# Designing a nanobody against a colicin D domain-containing protein

Our target is a colicin D domain-containing protein from Enterobacterales.

Target sequence: VIFVISDTKKNRETLTKFRDAIEEHLSDKDTVEKGTYRREKGSKVYFNPNTMNVVIIKSNGEFLSGWKINPDADNGRIYLETGEL

Starting nanobody, numbered sequentially along the chain: QVQLVESGGGLVQVGGSLRLSCVVSGSTISDKIMGWYRQAPGKRREMVADIYSDGRTYYAGSVKGRFTISRDNAKKTSYLQMNNVKPEDTGVYYCRLYKKTSYWGQGTQVTVSS

Computed backbone of the complex, before any changes:
Amino acid sequence: VIFVISDTKKNRETLTKFRDAIEEHLSDKDTVEKGTYRREKGSKVYFNPNTMNVVIIKSNGEFLSGWKINPDADNGRIYLETGEL
Amino acid sequence: QVQLVESGGGLVQVGGSLRLSCVVSGSTISDKIMGWYRQAPGKRREMVADIYSDGRTYYAGSVKGRFTISRDNAKKTSYLQMNNVKPEDTGVYYCRLYKKTSYWGQGTQVTVSS
Repeated sequence: VIFVISDTKKNRETLTKFRDAIEEHLSDKDTVEKGTYRREKGSKVYFNPNTMNVVIIKSNGEFLSGWKINPDADNGRIYLETGEL
Repeated sequence: QVQLVESGGGLVQVGGSLRLSCVVSGSTISDKIMGWYRQAPGKRREMVADIYSDGRTYYAGSVKGRFTISRDNAKKTSYLQMNNVKPEDTGVYYCRLYKKTSYWGQGTQVTVSS
């Protein structure tokens, strides 16, 4: 699960690892831009079909959210079938 | 320059079948997703089917069991086999080739008559 942490200096190692994971996801050759996120207009949805992770980036380029798509859950299946989050 | 050209659209009776084709020029397709989308008048363009480079497929719930997406990487072509068509399948069907960049065809009209 990829998540933006709003904490301070004592979480620097965790924040660095989290940022690195997001950057690795976005730069992965197999990551595709697929679908939409209804709760944030203008955002972009980046999906990796090998890891099943999604990352949502705001129109201003900031990270919004990320998680692993579960194809066996209704919301994960709907995303895969329609692109809607 | 990448171009996608759809063909095979037309008039089809309810319960009938139609096969759409999408030929890609100016790019390989083997490492990309091929998709089919459709748009009925007054509605948003909606996903119909995707086929991934590894062969995985996903279908909109409304077309599962009736439509089949396939690809021929050597011919740079994607196909959408539409069986047992319904009036709600009427619309313009668009081919999509995508990874981080998306390319779209101009669309082909499918009209299902009763």

Every structure here is computed, and the effect of each change is inferred from those predictions rather than measured.

## 1. Y58L

We begin in the binder's CDR2, where Tyr58 rests against Leu80 in a target helix. We try Y58L, and the predicted verdict is strongly detrimental. The variant cannot be placed reliably on the target. Leucine is still hydrophobic, so perhaps this spot needs the shape or reach of tyrosine.

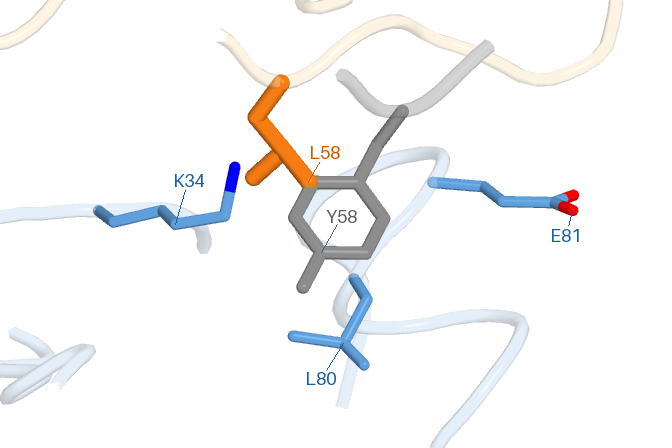
Y58L near target Lys34, Leu80 and Glu81, with the old side chain in gray, the new one in orange and target residues in blue. Only one of the repeated predictions is pictured each time, with dashes for its possible hydrogen bonds; the text counts only contacts that most of the models share.

## 2. R56I/K99Y

Arg56, in CDR2, lies against the target's Pro49 and hydrogen-bonds to its backbone. Lys99, in CDR3, bonds to the backbones of target Lys29 and Glu33. With R56I/K99Y applied, binding is predicted to be greatly reduced, and no dependable pose emerges. Isoleucine cannot supply arginine's side-chain hydrogen bond, but we cannot separate the effects of the two changes.

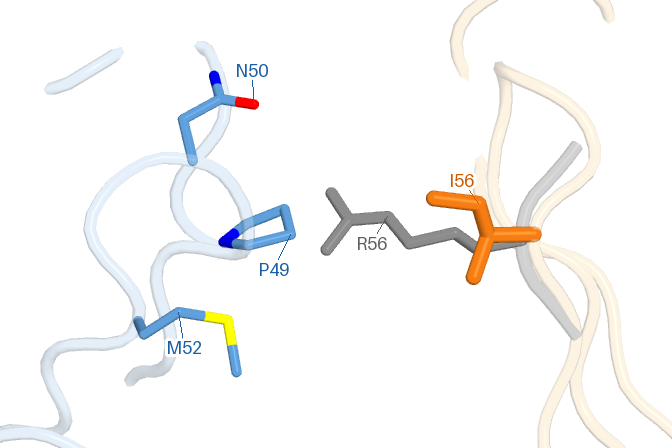
R56I, overlaid on the earlier pose, near target Pro49, Asn50 and Met52.

## 3. Y59S

Tyr59, in CDR2, only grazes the target's Glu81. The binder with Y59S is expected to bind more tightly than the starting design, so we keep it. Serine grazes Glu81 too, which leaves the gain unexplained by contacts. A smaller residue may help the neighboring Tyr58 settle.

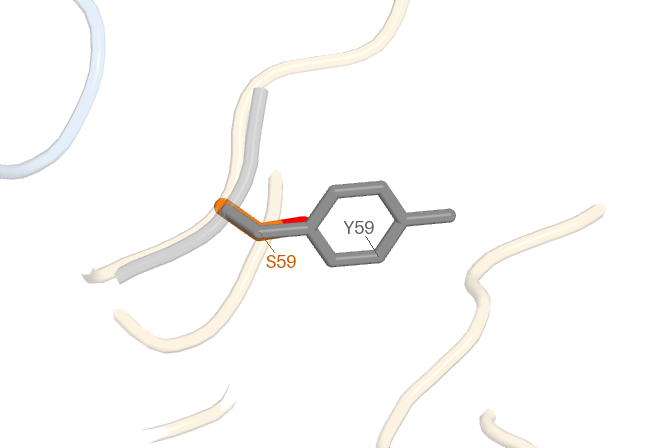
Y59S, with no target residue close enough to be drawn.

## 4. Y52N

Tyr52, also in CDR2, hydrogen-bonds to the target's Lys34 and sits against its Phe47 and Pro49. Y52N is a large predicted loss for binding, and the pose becomes uncertain. Asparagine can form hydrogen bonds, but it probably lacks the length and broad surface to serve both the lysine and the nonpolar patch.

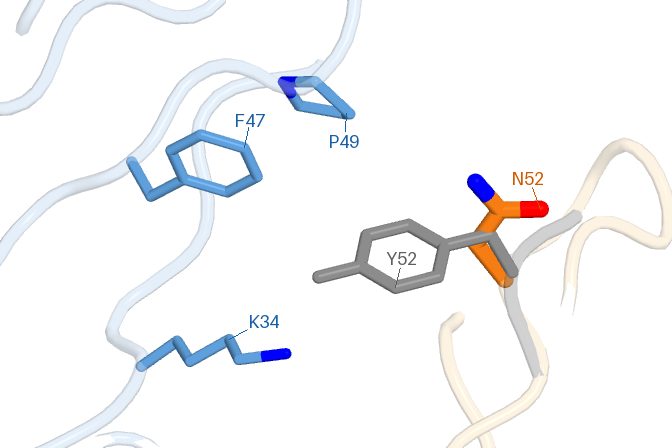
Y52N, overlaid on the earlier pose, near target Lys34, Phe47 and Pro49.

## 5. I33T

In CDR1, the binder's Ile33 leans on Val32 in a target strand. For I33T, the prediction flags an affinity gain, and we carry it forward with Y59S.

Threonine only brushes Val32, while the binder's Tyr98 now settles against that valine and Lys99 loses its bond to the target's Lys29 backbone. The smaller side chain may let CDR3 fit the strand better.

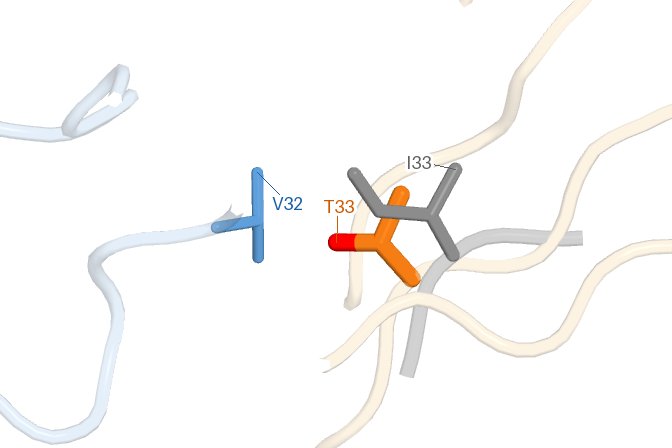
I33T beside target Val32.

## 6. S59A

Back to the binder's Ser59 and its glancing contact with target Glu81. We try S59A, and the computed verdict is inconsequential, so serine stays. Alanine makes the same faint contact. This suggests that the earlier gain came from removing tyrosine's bulk, with the serine hydroxyl adding little.

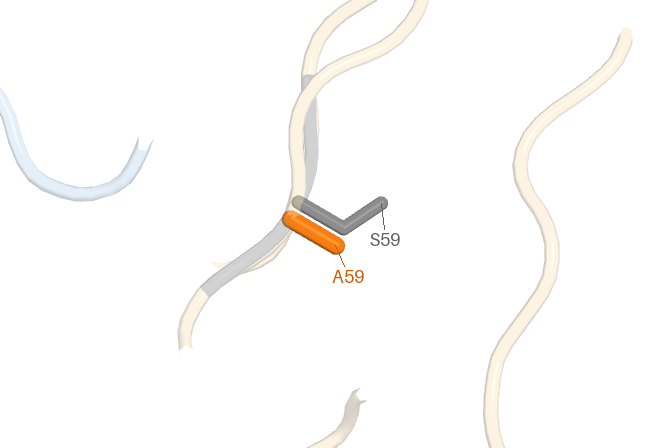
S59A, with no target residue close enough to be drawn.

## 7. D54E

Asp54, in CDR2, has no steady contact with the target. With D54E applied, predicted binding is reduced, and we keep aspartate.

Glutamate just reaches the target's Pro49. Elsewhere, the binder's Tyr98 meets target Glu33, and Lys99 regains its bond to the Lys29 backbone. These added contacts do not explain a loss; possibly the shorter aspartate better supports the CDR2 turn.

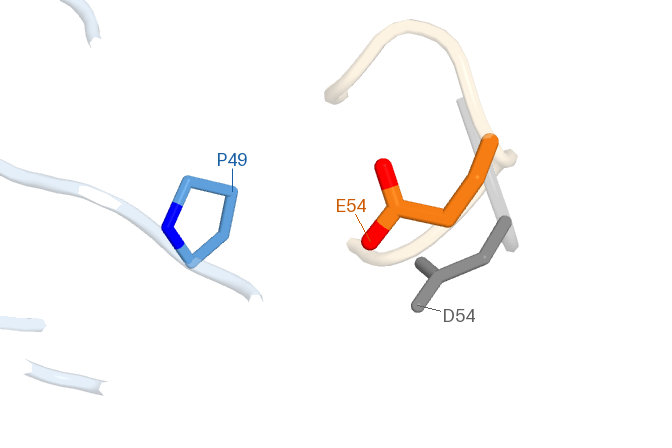
D54E near target Pro49.

## 8. Y52I

We return to the binder's Tyr52, which engages target Lys34, Phe47 and Pro49. The binder with Y52I is expected to bind far less tightly than the best design so far, and it finds no reliable pose. Isoleucine offers a nonpolar surface, but no ring and no hydrogen bond. Taken with asparagine, this suggests that neither polarity nor hydrophobicity alone is enough.

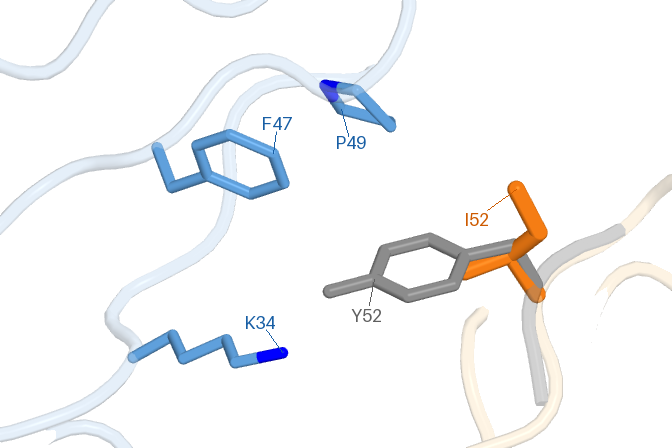
Y52I, overlaid on the earlier pose, near target Lys34, Phe47 and Pro49.

## 9. Y58F

Now we take only the hydroxyl off the binder's Tyr58, the residue lying against target Leu80. Y58F is a large predicted loss for binding. Phenylalanine still rests on Leu80, so the contacts do not account for the drop. Together with the leucine result, it hints that this position needs the whole tyrosine, although we see no hydrogen bond from its hydroxyl to the target.

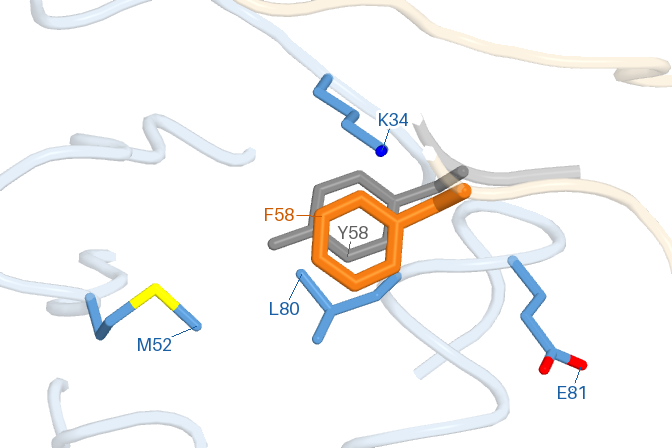
Y58F near target Lys34, Met52, Leu80 and Glu81.

## 10. Y98N

Tyr98, in CDR3, lies across the target's Val32 and Lys34. For Y98N, the prediction flags little change in affinity, and we do not adopt it.

Asparagine trades those contacts for a hydrogen bond to the target's Glu33 backbone. The binder's Arg96 gains a salt bridge with Glu33, Arg56 bonds to target Asn50, and Lys99 bonds again to the Lys29 backbone. Polar contacts seem able to make up for this ring.

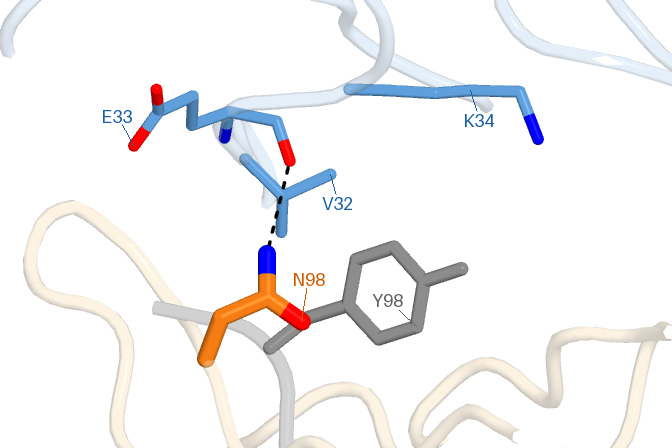
Y98N along target Val32, Glu33 and Lys34.

## 11. T33I/R96F

The binder's Thr33 brushes target Val32, and Arg96, in CDR3, hydrogen-bonds to the target's Glu33 backbone. We try T33I/R96F, and the predicted verdict is strongly detrimental, with no trustworthy pose.

The first change undoes an earlier gain, while the second removes a hydrogen-bond donor and a positive charge beside a glutamate. Either could contribute, and we cannot divide the loss between them.

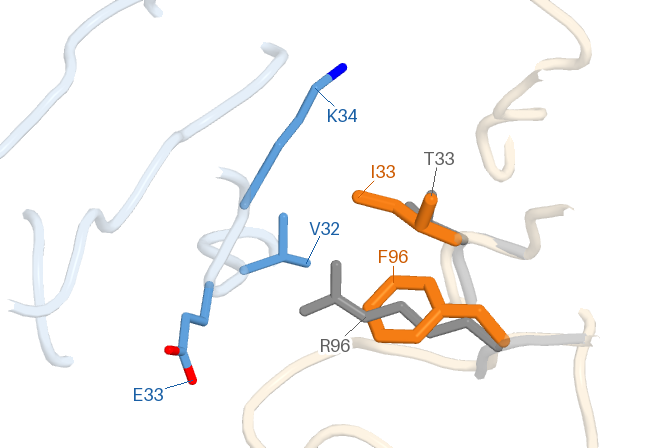
T33I/R96F, overlaid on the earlier pose, near target Val32, Glu33 and Lys34.

## 12. Y52N

Here is Y52N again, now in a binder carrying Thr33, with Tyr52 still engaging target Lys34, Phe47 and Pro49. With it applied, predicted binding is greatly reduced and the pose is again unresolved. The improvement in CDR1 apparently does not relieve the dependence on this tyrosine.

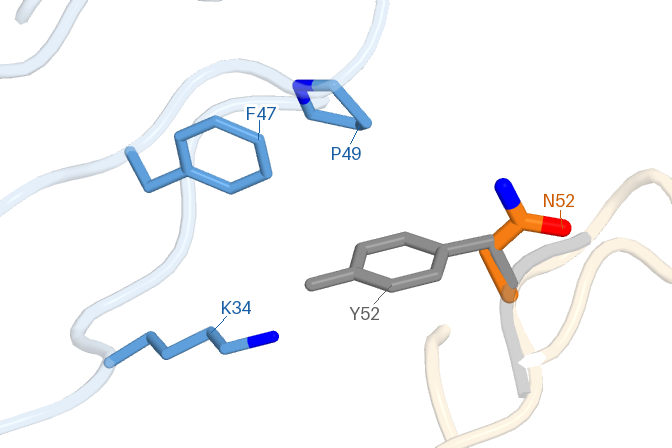
Y52N in the Thr33 binder, overlaid on the earlier pose, near target Lys34, Phe47 and Pro49.

## 13. Y58M/S59T

These CDR2 neighbors face the target's helix, Tyr58 against Leu80 and Ser59 just brushing Glu81. The binder with Y58M/S59T is expected to bind far more weakly than the best design so far, and its placement is uncertain. Given the earlier results at position 58, losing tyrosine is the likelier cause, though threonine's effect is not isolated.

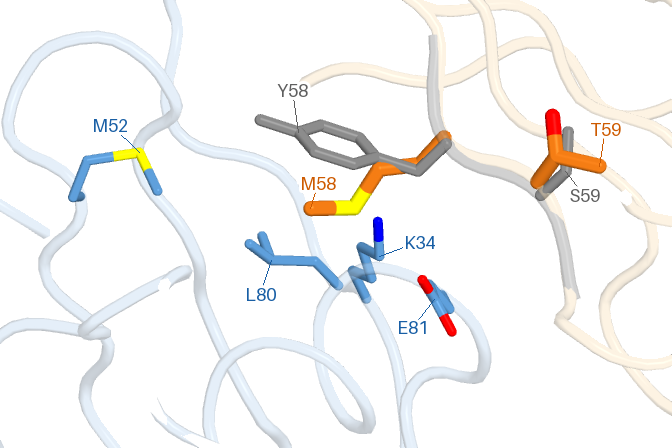
Y58M/S59T, overlaid on the earlier pose, near target Lys34, Met52, Leu80 and Glu81.

## 14. R56K/Y98K

The binder's Arg56 holds target Pro49 through close contact and a backbone hydrogen bond, while Tyr98 covers target Val32 and Lys34. R56K/Y98K is a large predicted loss for binding, with no convincing pose.

Lysine at 56 keeps the charge but lacks arginine's flat, hydrogen-bonding tip. Lysine at 98 may be repelled by the target's Lys34. Both explanations are plausible, and neither is tested alone.

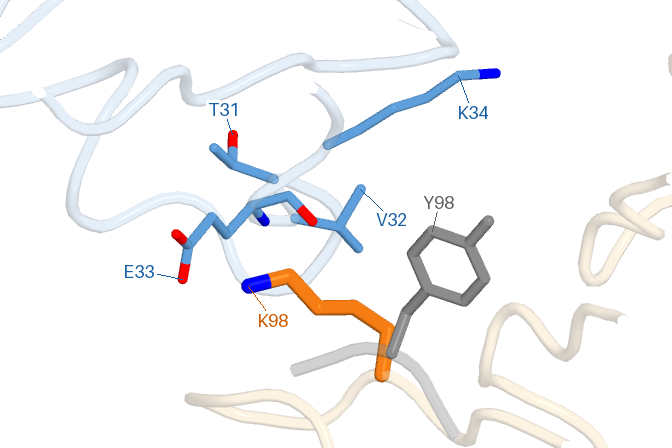
Y98K, overlaid on the earlier pose, near target Thr31, Val32, Glu33 and Lys34.

## 15. Y98A/K99N

In CDR3, Tyr98 covers target Val32 and Lys34, while Lys99 now only skims target Val32 and Glu33. For Y98A/K99N, the prediction flags an affinity gain, and both changes join I33T and Y59S.

Ala98 touches Val32 and Glu33 lightly, and Asn99 forms a backbone-to-backbone hydrogen bond with Glu33. The binder's Ser102 also gains a bond to Glu33, while Lys100 loses one to the target's Leu26 backbone. Smaller side chains may let CDR3 lie closer along the strand, but the credit belongs to the pair.

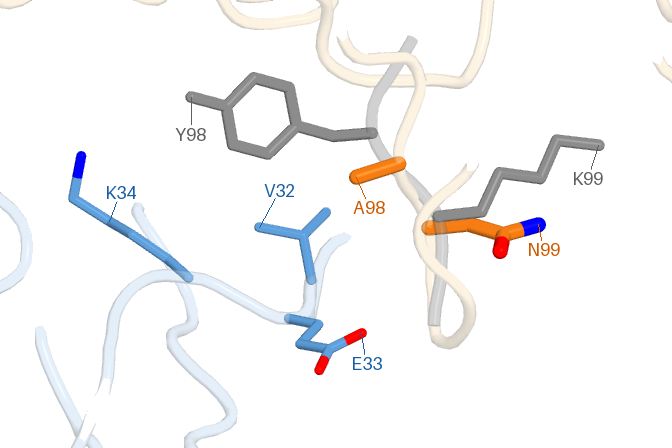
Y98A/K99N along target Val32, Glu33 and Lys34.

## 16. K100R

Lys100, in CDR3, hydrogen-bonds to the backbone of Asp28 and lies against Thr31, both in a target loop. We try K100R, and the computed verdict is detrimental.

Arginine keeps the Asp28 bond and adds a backbone hydrogen bond and close contact with target Ser27, but it leaves Thr31. Since the charge is unchanged, lysine's slimmer fit probably matters.

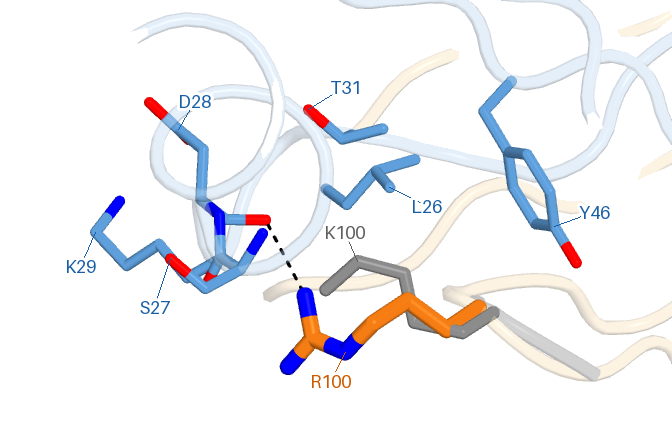
K100R near target Ser27, Asp28 and Thr31.

## 17. K100E

We stay with the binder's Lys100, against target Asp28 and Thr31, and reverse its charge. With K100E applied, predicted binding is greatly reduced, and no reliable pose remains. Glutamate cannot donate a side-chain hydrogen bond to a backbone carbonyl, and Asp28 may repel it. Alongside arginine, this suggests that the site favors both lysine's charge and its shape.

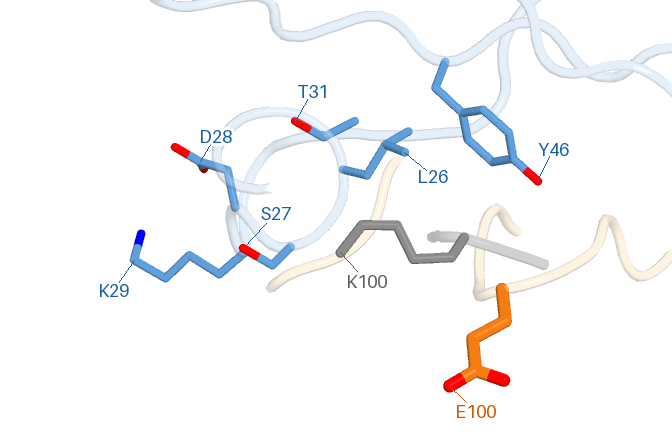
K100E, overlaid on the earlier pose, near target Ser27, Asp28 and Thr31.

## 18. Y58R

We come back to the binder's Tyr58, against target Leu80. The binder with Y58R is expected to bind far less tightly than the best design so far, and it cannot be placed with confidence. A charged, flexible side chain probably suits the leucine poorly. Since nonpolar replacements also fare badly, the common problem seems to be losing tyrosine itself.

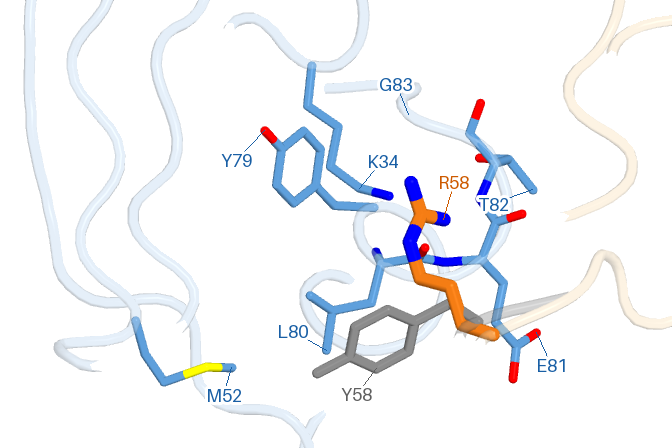
Y58R, overlaid on the earlier pose, near target Lys34, Met52, Leu80 and Glu81.

## What this target wants from a binder

Our best design overall is variant 15, carrying I33T/Y59S/Y98A/K99N. Its modelled interface is confident, and it is predicted to bind far better than the starting design.

Final sequence: QVQLVESGGGLVQVGGSLRLSCVVSGSTISDKTMGWYRQAPGKRREMVADIYSDGRTYSAGSVKGRFTISRDNAKKTSYLQMNNVKPEDTGVYYCRLANKTSYWGQGTQVTVSS

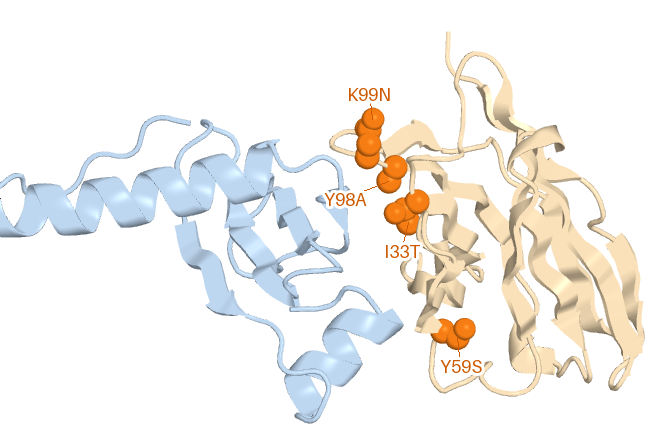
The final complex, with the target in pale blue, the binder in pale orange and the side chains that differ from the start as orange spheres.

The predictions favor two tyrosines in CDR2: Tyr52 against target Lys34, Phe47 and Pro49, and Tyr58 against target Leu80. Every variant replacing either fares far worse, even with phenylalanine at 58. They also favor lysine at 100 in CDR3, reaching target Asp28 and Thr31.

The binder's Arg56 and Arg96 hydrogen-bond to the target backbone at Pro49 and Glu33, respectively. They look worth keeping, though each is changed only alongside another residue. Binder Asp50 and Lys64 form salt bridges with target Lys34 and Glu81, and Met47 rests against target Glu81 and Thr82; these three remain untested.

The predicted gains all come with smaller side chains: threonine at binder position 33, serine at 59, where alanine does about as well, and the Ala98/Asn99 pair, with CDR3 hydrogen-bonding along the target's strand at Glu33.

So the predictions favor preserving the tyrosines and Lys100 while trimming bulk beside them. They argue against lengthening Asp54, against swapping in arginine or glutamate at 100, and against assuming that a conservative change or an extra contact will help.